Q: The target is NifT/FixU: MKITIRKKGDAFEAYVPKKDLEEKVVAMEHPTLWGGWIRLANGWTFQMPDNDPETPLPITVDARKTSGGED

The starting binder is an antibody Fv: VH: EVQLVESGGGLVQPGGSLRLSCAASGFTFSYAVIHWVRQAPGKGLEWVASISTLTGRTSYADSVKGRFTISADTSKNTAYLQMNSLRAEDTAVYYCARYDVLKGWYWGQGTLVTVSS VL: DIQMTQSPSSLSASVGDRVTITCRASQSVYSYLAWYQQKPGKAPKLLIYSASSLASGVPSRFSGSRSGTDFTLTISSLQPEDFATYYCQQDYKIPLTFGQGTKVEIK

Predicted structure:
Amino acid sequence: MKITIRKKGDAFEAYVPKKDLEEKVVAMEHPTLWGGWIRLANGWTFQMPDNDPETPLPITVDARKTSGGED
Amino acid sequence: EVQLVESGGGLVQPGGSLRLSCAASGFTFSYAVIHWVRQAPGKGLEWVASISTLTGRTSYADSVKGRFTISADTSKNTAYLQMNSLRAEDTAVYYCARYDVLKGWYWGQGTLVTVSS
Amino acid sequence: DIQMTQSPSSLSASVGDRVTITCRASQSVYSYLAWYQQKPGKAPKLLIYSASSLASGVPSRFSGSRSGTDFTLTISSLQPEDFATYYCQQDYKIPLTFGQGTKVEIK
């Protein structure tokens, strides 16, 4: 699933273009966005790809939506 | 307010076992990563173990692999460190800690484990 | 594993002095670096996270900076309550690793 990550102040937001939805990132497995799970305010969870932590934002990536983040 | 409260420390003989608890509040425990970090008397800080409460994934320092088990019970908002086959070099204050994406690290007050004959 | 080499191991300074403590990572940790203050018998207290972000309630005389794999904690005007041991910690990768500490003594 495509998601766009952008920095907003000190926080991150994920935009899901397919749904035209923007959600705040409320938890991450690691202090970096990359290589672990992230949790959105709506309860969605994504497994993020590996990436350079200094990759410029915003960026659109393919991330796997994991079970337990919907319903 | 985020709080982490360790308990279960005490005096134990070498080869013995002890279970530490880290009671958590002020954040959603079901999607968190909880760490145990220890400090031997007069020494620096050493990471011991981590658990992702969301996935159940665990990681251990080489010094404790096979002897310590980290676990979590999301119904009690509590992480545990089961310590088996304890050695004198395991004597330390044990802290639990959590990283918050907006505010940085939170630490508990620690619980003392003394492994001595 | 990422080694954190902290220097100096100890220092003595007077109230009002500018104090600088350095920490070097053995490989890039980007900005995933925290600084702690620890007083005897107490848990570590977070001063700085993300290399340069000041933690809540920490006096503005504390600051952090990064140049590549070199990180600096600065106390702009040392106060009597700043007598403590200071640690750096990388939180980029497991195992989380700490510098060996810097003991700051007030003259």
């Amino acid at each position: 699933m495509k998601i766009t990550i952008r920095k907003k102040g000190d926080a991150f937001e994920a935009y899901v273009p397919k749904k035209d939805l923007e959600e705040k990132v409320v938890a991450m497995e690691h202090p970096t966005l990359w290589g672990g799970w992230i949790r959105l305010a709506n309860g969605w969870t994504f497994q993020m790809p590996d990436n350079d932590p200094e990759t410029p934002l915003p960026i659109t990536v393919d991330a796997r939506k994991t079970s337990g983040g919907e319903d | 307010e985020v709080q982490l409260v360790e308990s279960g420390g005490g005096l134990v003989q070498p080869g013995g076992s002890l279970r530490l608890s880290c009671a958590a509040s002020g954040f959603t425990f079901s999607y968190a990563v909880i760490h145990w970090v220890r400090q031997a008397p007069g020494k620096g800080l050493e990471w011991v173990a981590s658990i992702s409460t969301l996935t159940g994934r665990t990681s251990y320092a080489d010094s404790v692999k096979g002897r310590f088990t980290i676990s979590a019970d999301t119904s009690k908002n509590t992480a545990y460190l089961q310590m088996n086959s304890l050695r004198a070099e395991d004597t330390a204050v044990y802290y639990c800690a959590r990283y918050d994406v907006l505010k940085g690290w939170y630490w508990g007050q620690g619980t003392l484990v003394t492994v001595s004959s | 594993d990422i080694q954190m080499t902290q220097s100096p191991s100890s220092l003595s300074a007077s109230v009002g002095d500018r104090v600088t403590i350095t920490c070097r990572a053995s490989q890039s940790v980007y900005s995933y670096l925290a600084w702690y203050q620890q007083k005897p018998g107490k848990a570590p207290k977070l001063l700085i996270y993300s290399a340069s972000s000041l933690a809540s309630g920490v006096p503005s005389r504390f600051s952090g900076s990064r140049s590549g794999t070199d990180f600096t904690l600065t106390i702009s005007s040392l106060q009597p309550e700043d007598f403590a041991t200071y640690y750096c910690q990388q939180d980029y990768k497991i195992p989380l690793t700490f510098g060996q500490g810097t003991k700051v003594e007030i003259k």

How does it sit?

A: Every structure and binding effect described here is computed, not measured. Numbering runs sequentially along each chain. The heavy chain covers target strand residues, including A27, M28, W37 and R39, and reaches loop residues E29 and P31. The light chain meets loop residues P31, T32, P53 and E54. Each variant is built on the working design, the best so far, and compared with it.

Q: Heavy S52 hydrogen-bonds to target W37, and light Y92 rests against target P53. What happens with heavy S52G plus light Y92M?

A: The variant ranks far lower and has no reliable modelled pose. Glycine removes a hydroxyl and methionine replaces a flat ring, so either swap could be responsible.

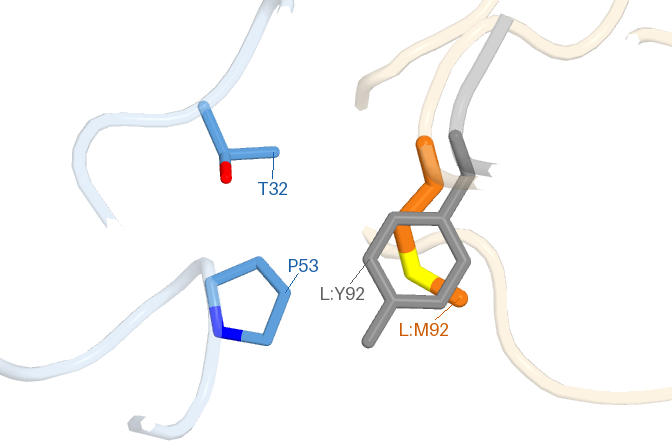
Light Y92M is shown near target T32 and P53, with the old side chain gray, the new one orange and target residues blue. Here and below, any dashes link polar atoms that lie close in one sampled model; only those that persist from model to model count as bonds in the text.

Q: What about heavy S52D alone, changing that partner of target W37?

A: Predicted binding is much weaker, and the placement is uncertain. This spot may need serine's small, neutral hydroxyl, and an acid could also be repelled by target E29.

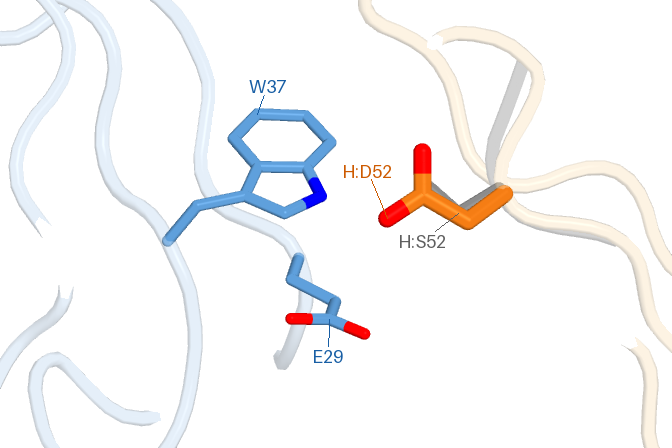
Heavy S52D is laid onto the earlier pose, beside target E29 and W37.

Q: And light Y92R, replacing the CDR-L3 ring against target P53?

A: It ranks far lower, again without a dependable pose. Aromatic faces stack well on proline, which a flexible, charged arginine probably cannot match.

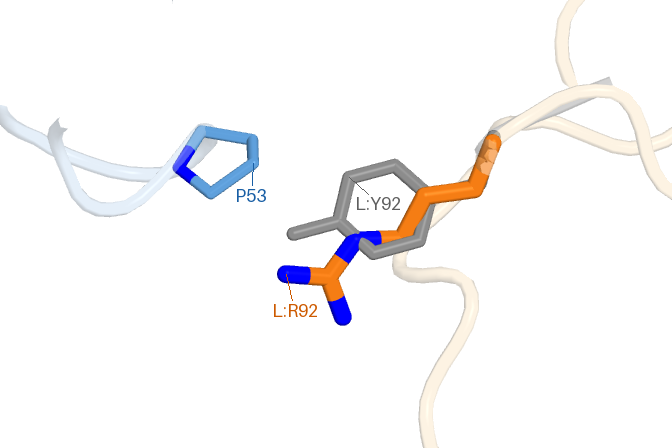
Light Y92R is laid onto the earlier pose, near target P53.

Q: In CDR-L1, light S31 has no consistent target partner, while light Y32 touches target P31, T32 and P53 and hydrogen-bonds to T32. How do light S31G and Y32M fare together?

A: Predicted binding is improved, and this becomes the working design. Light M32 keeps the same neighbors without the hydrogen bond, and light G31 grazes target E54. A pliable methionine may fit between the prolines better, or glycine may ease the loop's shape; neither swap can take sole credit.

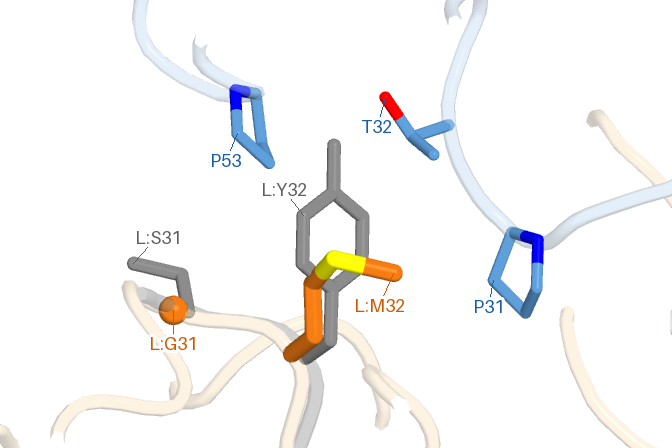
Light Y32M and S31G are shown with target P31, T32 and P53.

Q: Heavy R57 forms a salt bridge with target E29, and light Y30 now lies along target D52, P53 and E54. What of heavy R57Y with light Y30N?

A: The pair ranks much lower, with no trustworthy pose. Losing the charge pair, the broad ring or both could explain it.

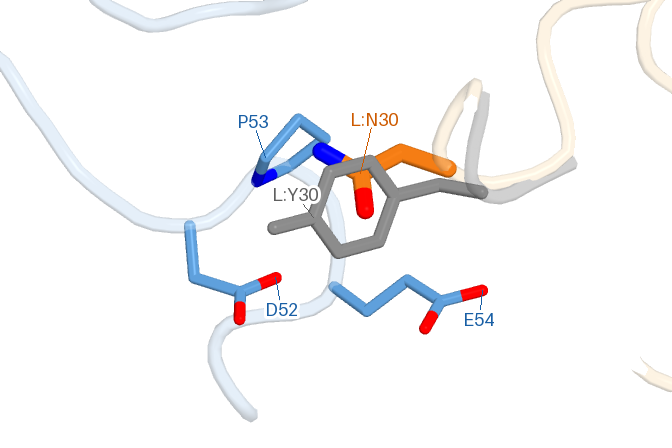
Light Y30N is laid onto the earlier pose, by target D52, P53 and E54.

Q: Heavy F29, in CDR-H1, makes no lasting target contact. What does heavy F29D do?

A: Predicted binding is stronger, and the swap joins the working design. Heavy D29 meets target V26 and A27 and forms a salt bridge with R39. Heavy T28 gains target V26 and heavy V101 gains F12, while heavy Y31 leaves target V26, A27 and W37. Phenylalanine here usually points into the antibody, so replacing it probably reshapes the loop and lets the acid reach the arginine.

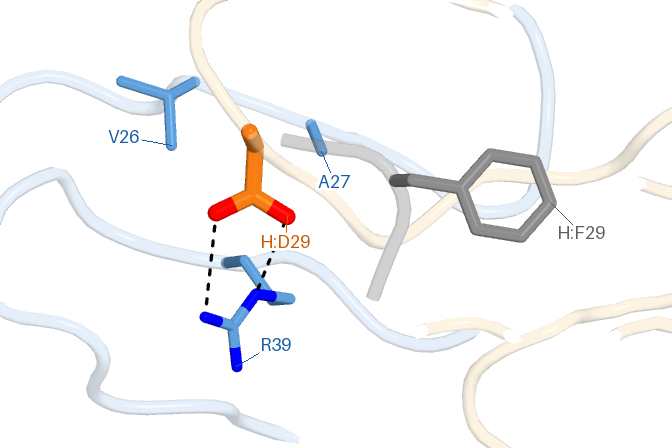
Heavy F29D is shown with target V26, A27 and R39, the old binder laid onto the new pose.

Q: Heavy L54 leans on target W37, and light M32 on target P31, T32 and P53. Suppose they change through heavy L54Y and light M32F?

A: Predicted binding is sharply reduced. Heavy Y54 keeps target W37, adds T45, T66 and S67, and hydrogen-bonds to T66, while light F32 retains methionine's partners. However, the heavy chain's contacts shift, with T28 and D29 losing target V26 and V101 losing F12. Either ring might be nudging the binder out of place.

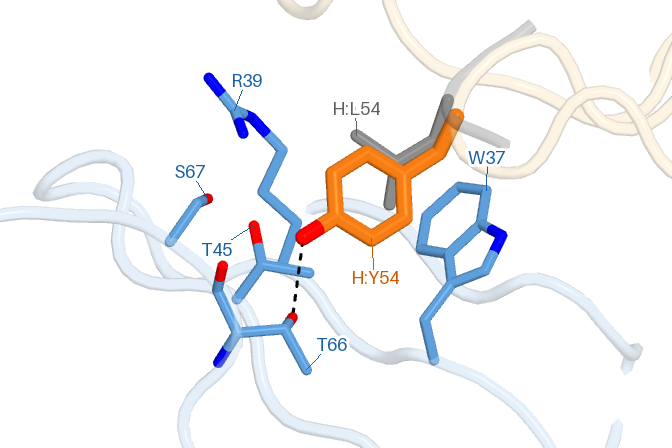
Heavy L54Y is shown among target W37, R39, T45, T66 and S67.

Q: How about heavy Y31F with heavy L54F, where the old residues touch target R39 and W37, respectively?

A: This variant ranks far lower. Heavy F31 stays against target R39, and heavy F54 extends from W37 to T45, T66 and S67. Heavy T28 again loses target V26, and heavy V101 loses F12. The recurring pattern suggests that a ring at heavy 54 is too bulky, though neither variant isolates it.

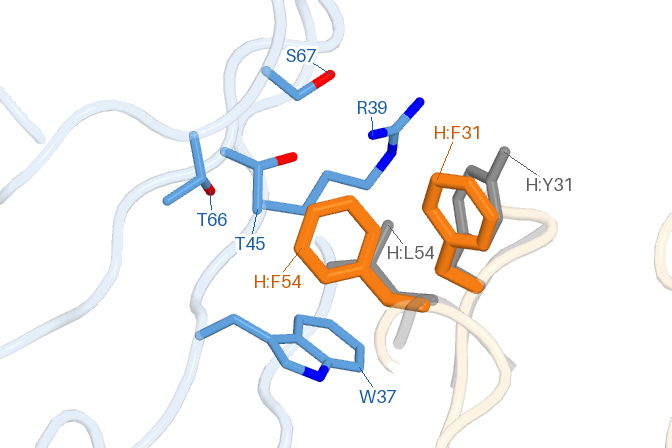
Heavy L54F and Y31F are shown with target W37, R39, T45, T66 and S67.

Q: Heavy Y99, in CDR-H3, sits against target P31. What follows from heavy Y99S?

A: Much weaker predicted binding. The serine has no stable target contact. A few contacts appear elsewhere, but heavy T28 and D29 slip off target V26, and D29 also leaves A27. The ring on the proline probably helps hold the whole arrangement.

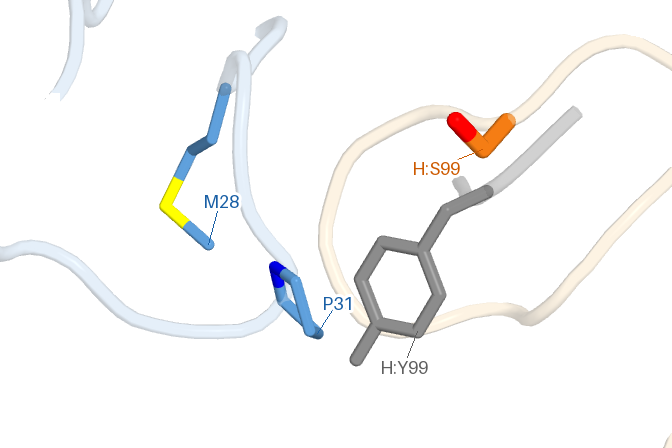
Heavy Y99S is shown near target M28 and P31.

Q: Heavy A32 only brushes target W37. What is the effect of heavy A32V?

A: It ranks much lower. Valine makes equally slight contact, while heavy D29 loses its close fit against target A27 and R39, and heavy T28 loses V26. The branched side chain may distort CDR-H1.

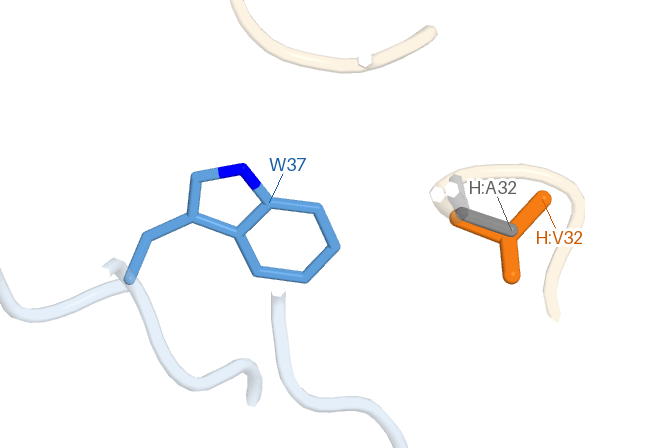
Heavy A32V is shown beside target W37.

Q: Where does light Y30G lead, taking the ring from target D52, P53 and E54?

A: Predicted binding is greatly reduced. Glycine only skims target E54, and across the interface heavy D29 sits less closely against target R39 and heavy V101 trades F12 for A27. The tyrosine's broad cover of this loop likely steadies both chains.

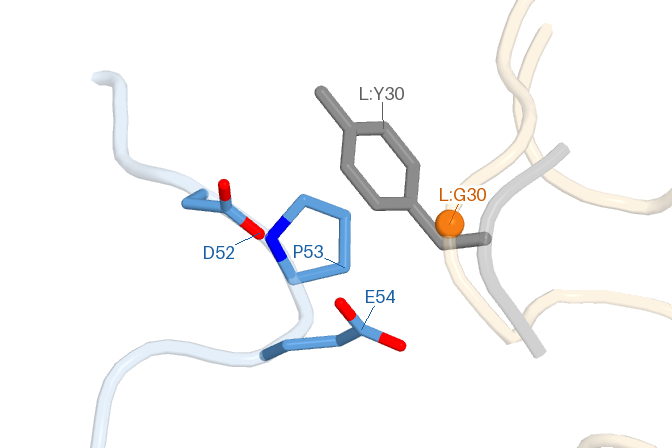
Light Y30G is shown with target D52, P53 and E54.

Q: And heavy Y31F by itself, at the position against target R39?

A: Predicted binding is essentially unchanged, and the working design keeps tyrosine. Phenylalanine makes the same contact, so the hydroxyl appears dispensable. This points to heavy L54F as the likely cause of the earlier pair's drop.

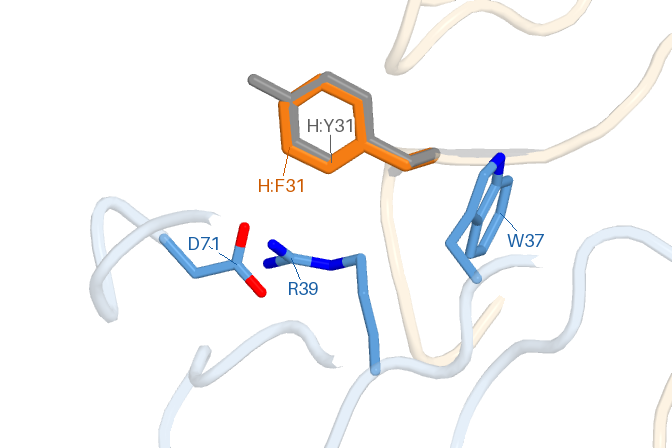
Heavy Y31F is shown with target W37, R39 and D71.

Q: Heavy L102 touches target A11, and light D91 touches target P31. How does heavy L102R plus light D91V compare?

A: It ranks lower. Heavy R102 lands near target K24, another positive charge, and heavy V101 moves from target F12 to A27. Light V91 still meets target P31. Repulsion is a plausible cause, but losing the aspartate may also matter.

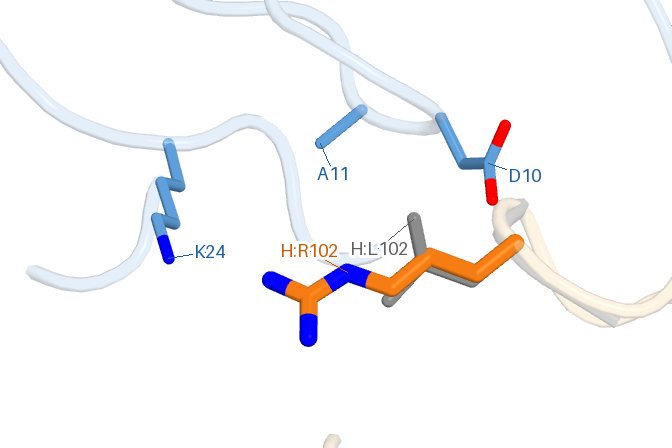
Heavy L102R is shown near target D10, A11 and K24.

Q: What if light D91G alone alters that neighbor of target P31?

A: Predicted binding is far weaker. Glycine hardly reaches the proline, and light Y92 comes off target P53. A side chain at light 91 probably both fills space and supports the adjacent ring.

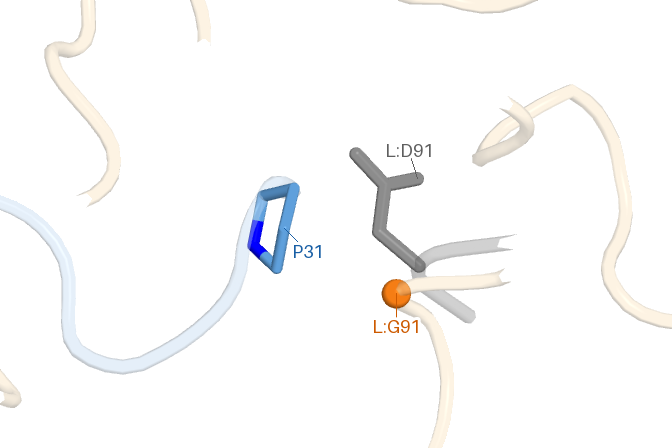
Light D91G is shown beside target P31.

Q: Heavy T55, in CDR-H2, has only glancing contact with target W37. What comes of heavy T55W?

A: The variant ranks far lower. Tryptophan lies against target W37 and T66, and heavy S52 gains a hydrogen bond to target E29, while heavy T28 loses V26. These contacts do not readily explain so large a drop, though bulk may shift the loop.

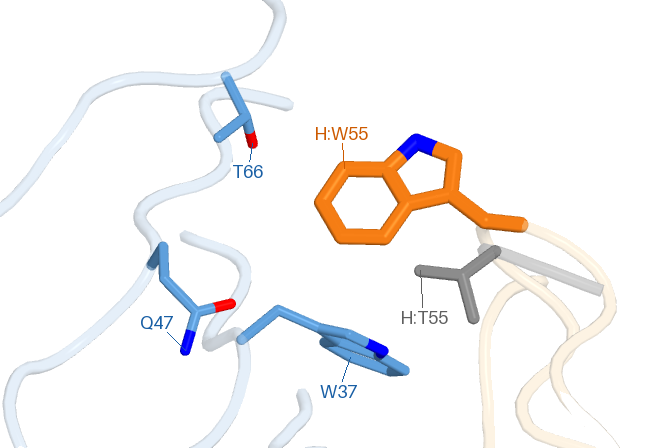
Heavy T55W is shown with target W37, Q47 and T66.

Q: What about heavy S52M, at the serine hydrogen-bonded to target W37?

A: Predicted binding is heavily reduced, and no convincing pose emerges. Methionine is longer and lacks the hydroxyl. Together with the glycine and aspartate variants, this suggests a tight site suited to a small, neutral hydrogen-bonding group.

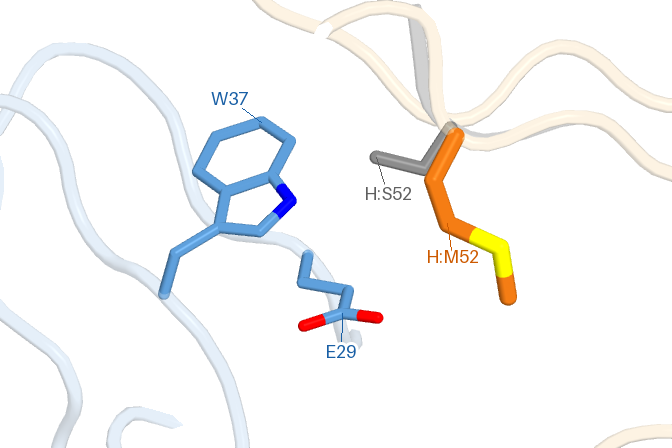
Heavy S52M is laid onto the earlier pose, near target E29 and W37.

Q: Light Y30 spans target D52, P53 and E54, and light Y92 also meets P53. How do light Y30R and Y92V do?

A: Together they rank much lower. Light R30 touches only target P53 and forms no salt bridge with the neighboring acids, while light V92 loses regular contact. Heavy W105 picks up target P31, and heavy V101 loses F12. This loop seems to favor rings over an opposite charge, although the swaps' shares cannot be separated.

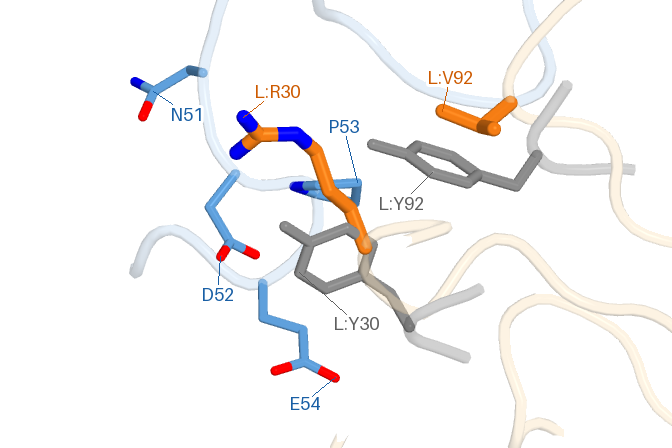
Light Y30R and Y92V are shown with target N51, D52, P53 and E54.

Q: Which design is best overall?

A: The one carrying light S31G, light Y32M and heavy F29D. It ranks far higher than the start, and its interface is predicted with confidence.

Its sequence is: VH: EVQLVESGGGLVQPGGSLRLSCAASGFTDSYAVIHWVRQAPGKGLEWVASISTLTGRTSYADSVKGRFTISADTSKNTAYLQMNSLRAEDTAVYYCARYDVLKGWYWGQGTLVTVSS VL: DIQMTQSPSSLSASVGDRVTITCRASQSVYGMLAWYQQKPGKAPKLLIYSASSLASGVPSRFSGSRSGTDFTLTISSLQPEDFATYYCQQDYKIPLTFGQGTKVEIK

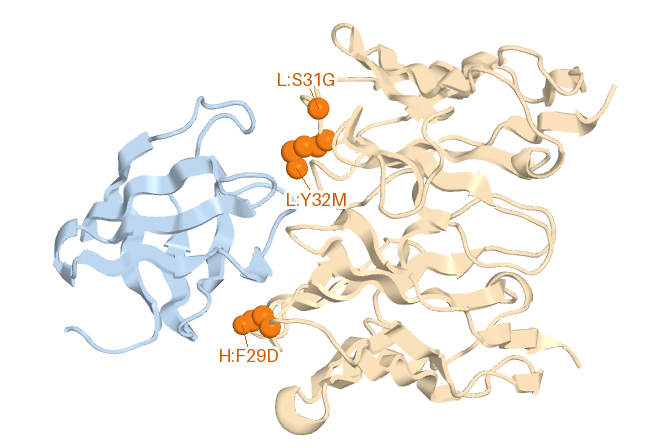
The whole final complex is shown with the target pale blue, the binder pale orange and the side chains that differ from the start as orange spheres.

Q: What does this target want from a binder?

A: The predictions favor enclosing its exposed prolines. Target P31 takes a ring at heavy 99 and a side chain at light 91, with aspartate the best tried. Target P53 takes tyrosines at light 30 and 92. Methionine at light 32 spans both prolines, and is favored in company with light G31. Light R66, in the framework, pairs with target E54, though it is never varied.

On the strands, the predictions favor an acid at heavy 29 facing target R39, with either tyrosine or phenylalanine at heavy 31. Target W37 is best met by serine at heavy 52 and a compact leucine at heavy 54. Nonpolar heavy V101 and L102 cover target A11, F12, V26 and M28.

They disfavor removing the rings from the prolines, adding bulk at heavy 32, 52, 54 or 55, and probably placing like charges near target E29 or K24. Extra contacts from a larger side chain are a poor guide here, since they repeatedly come with a looser modelled fit at target V26.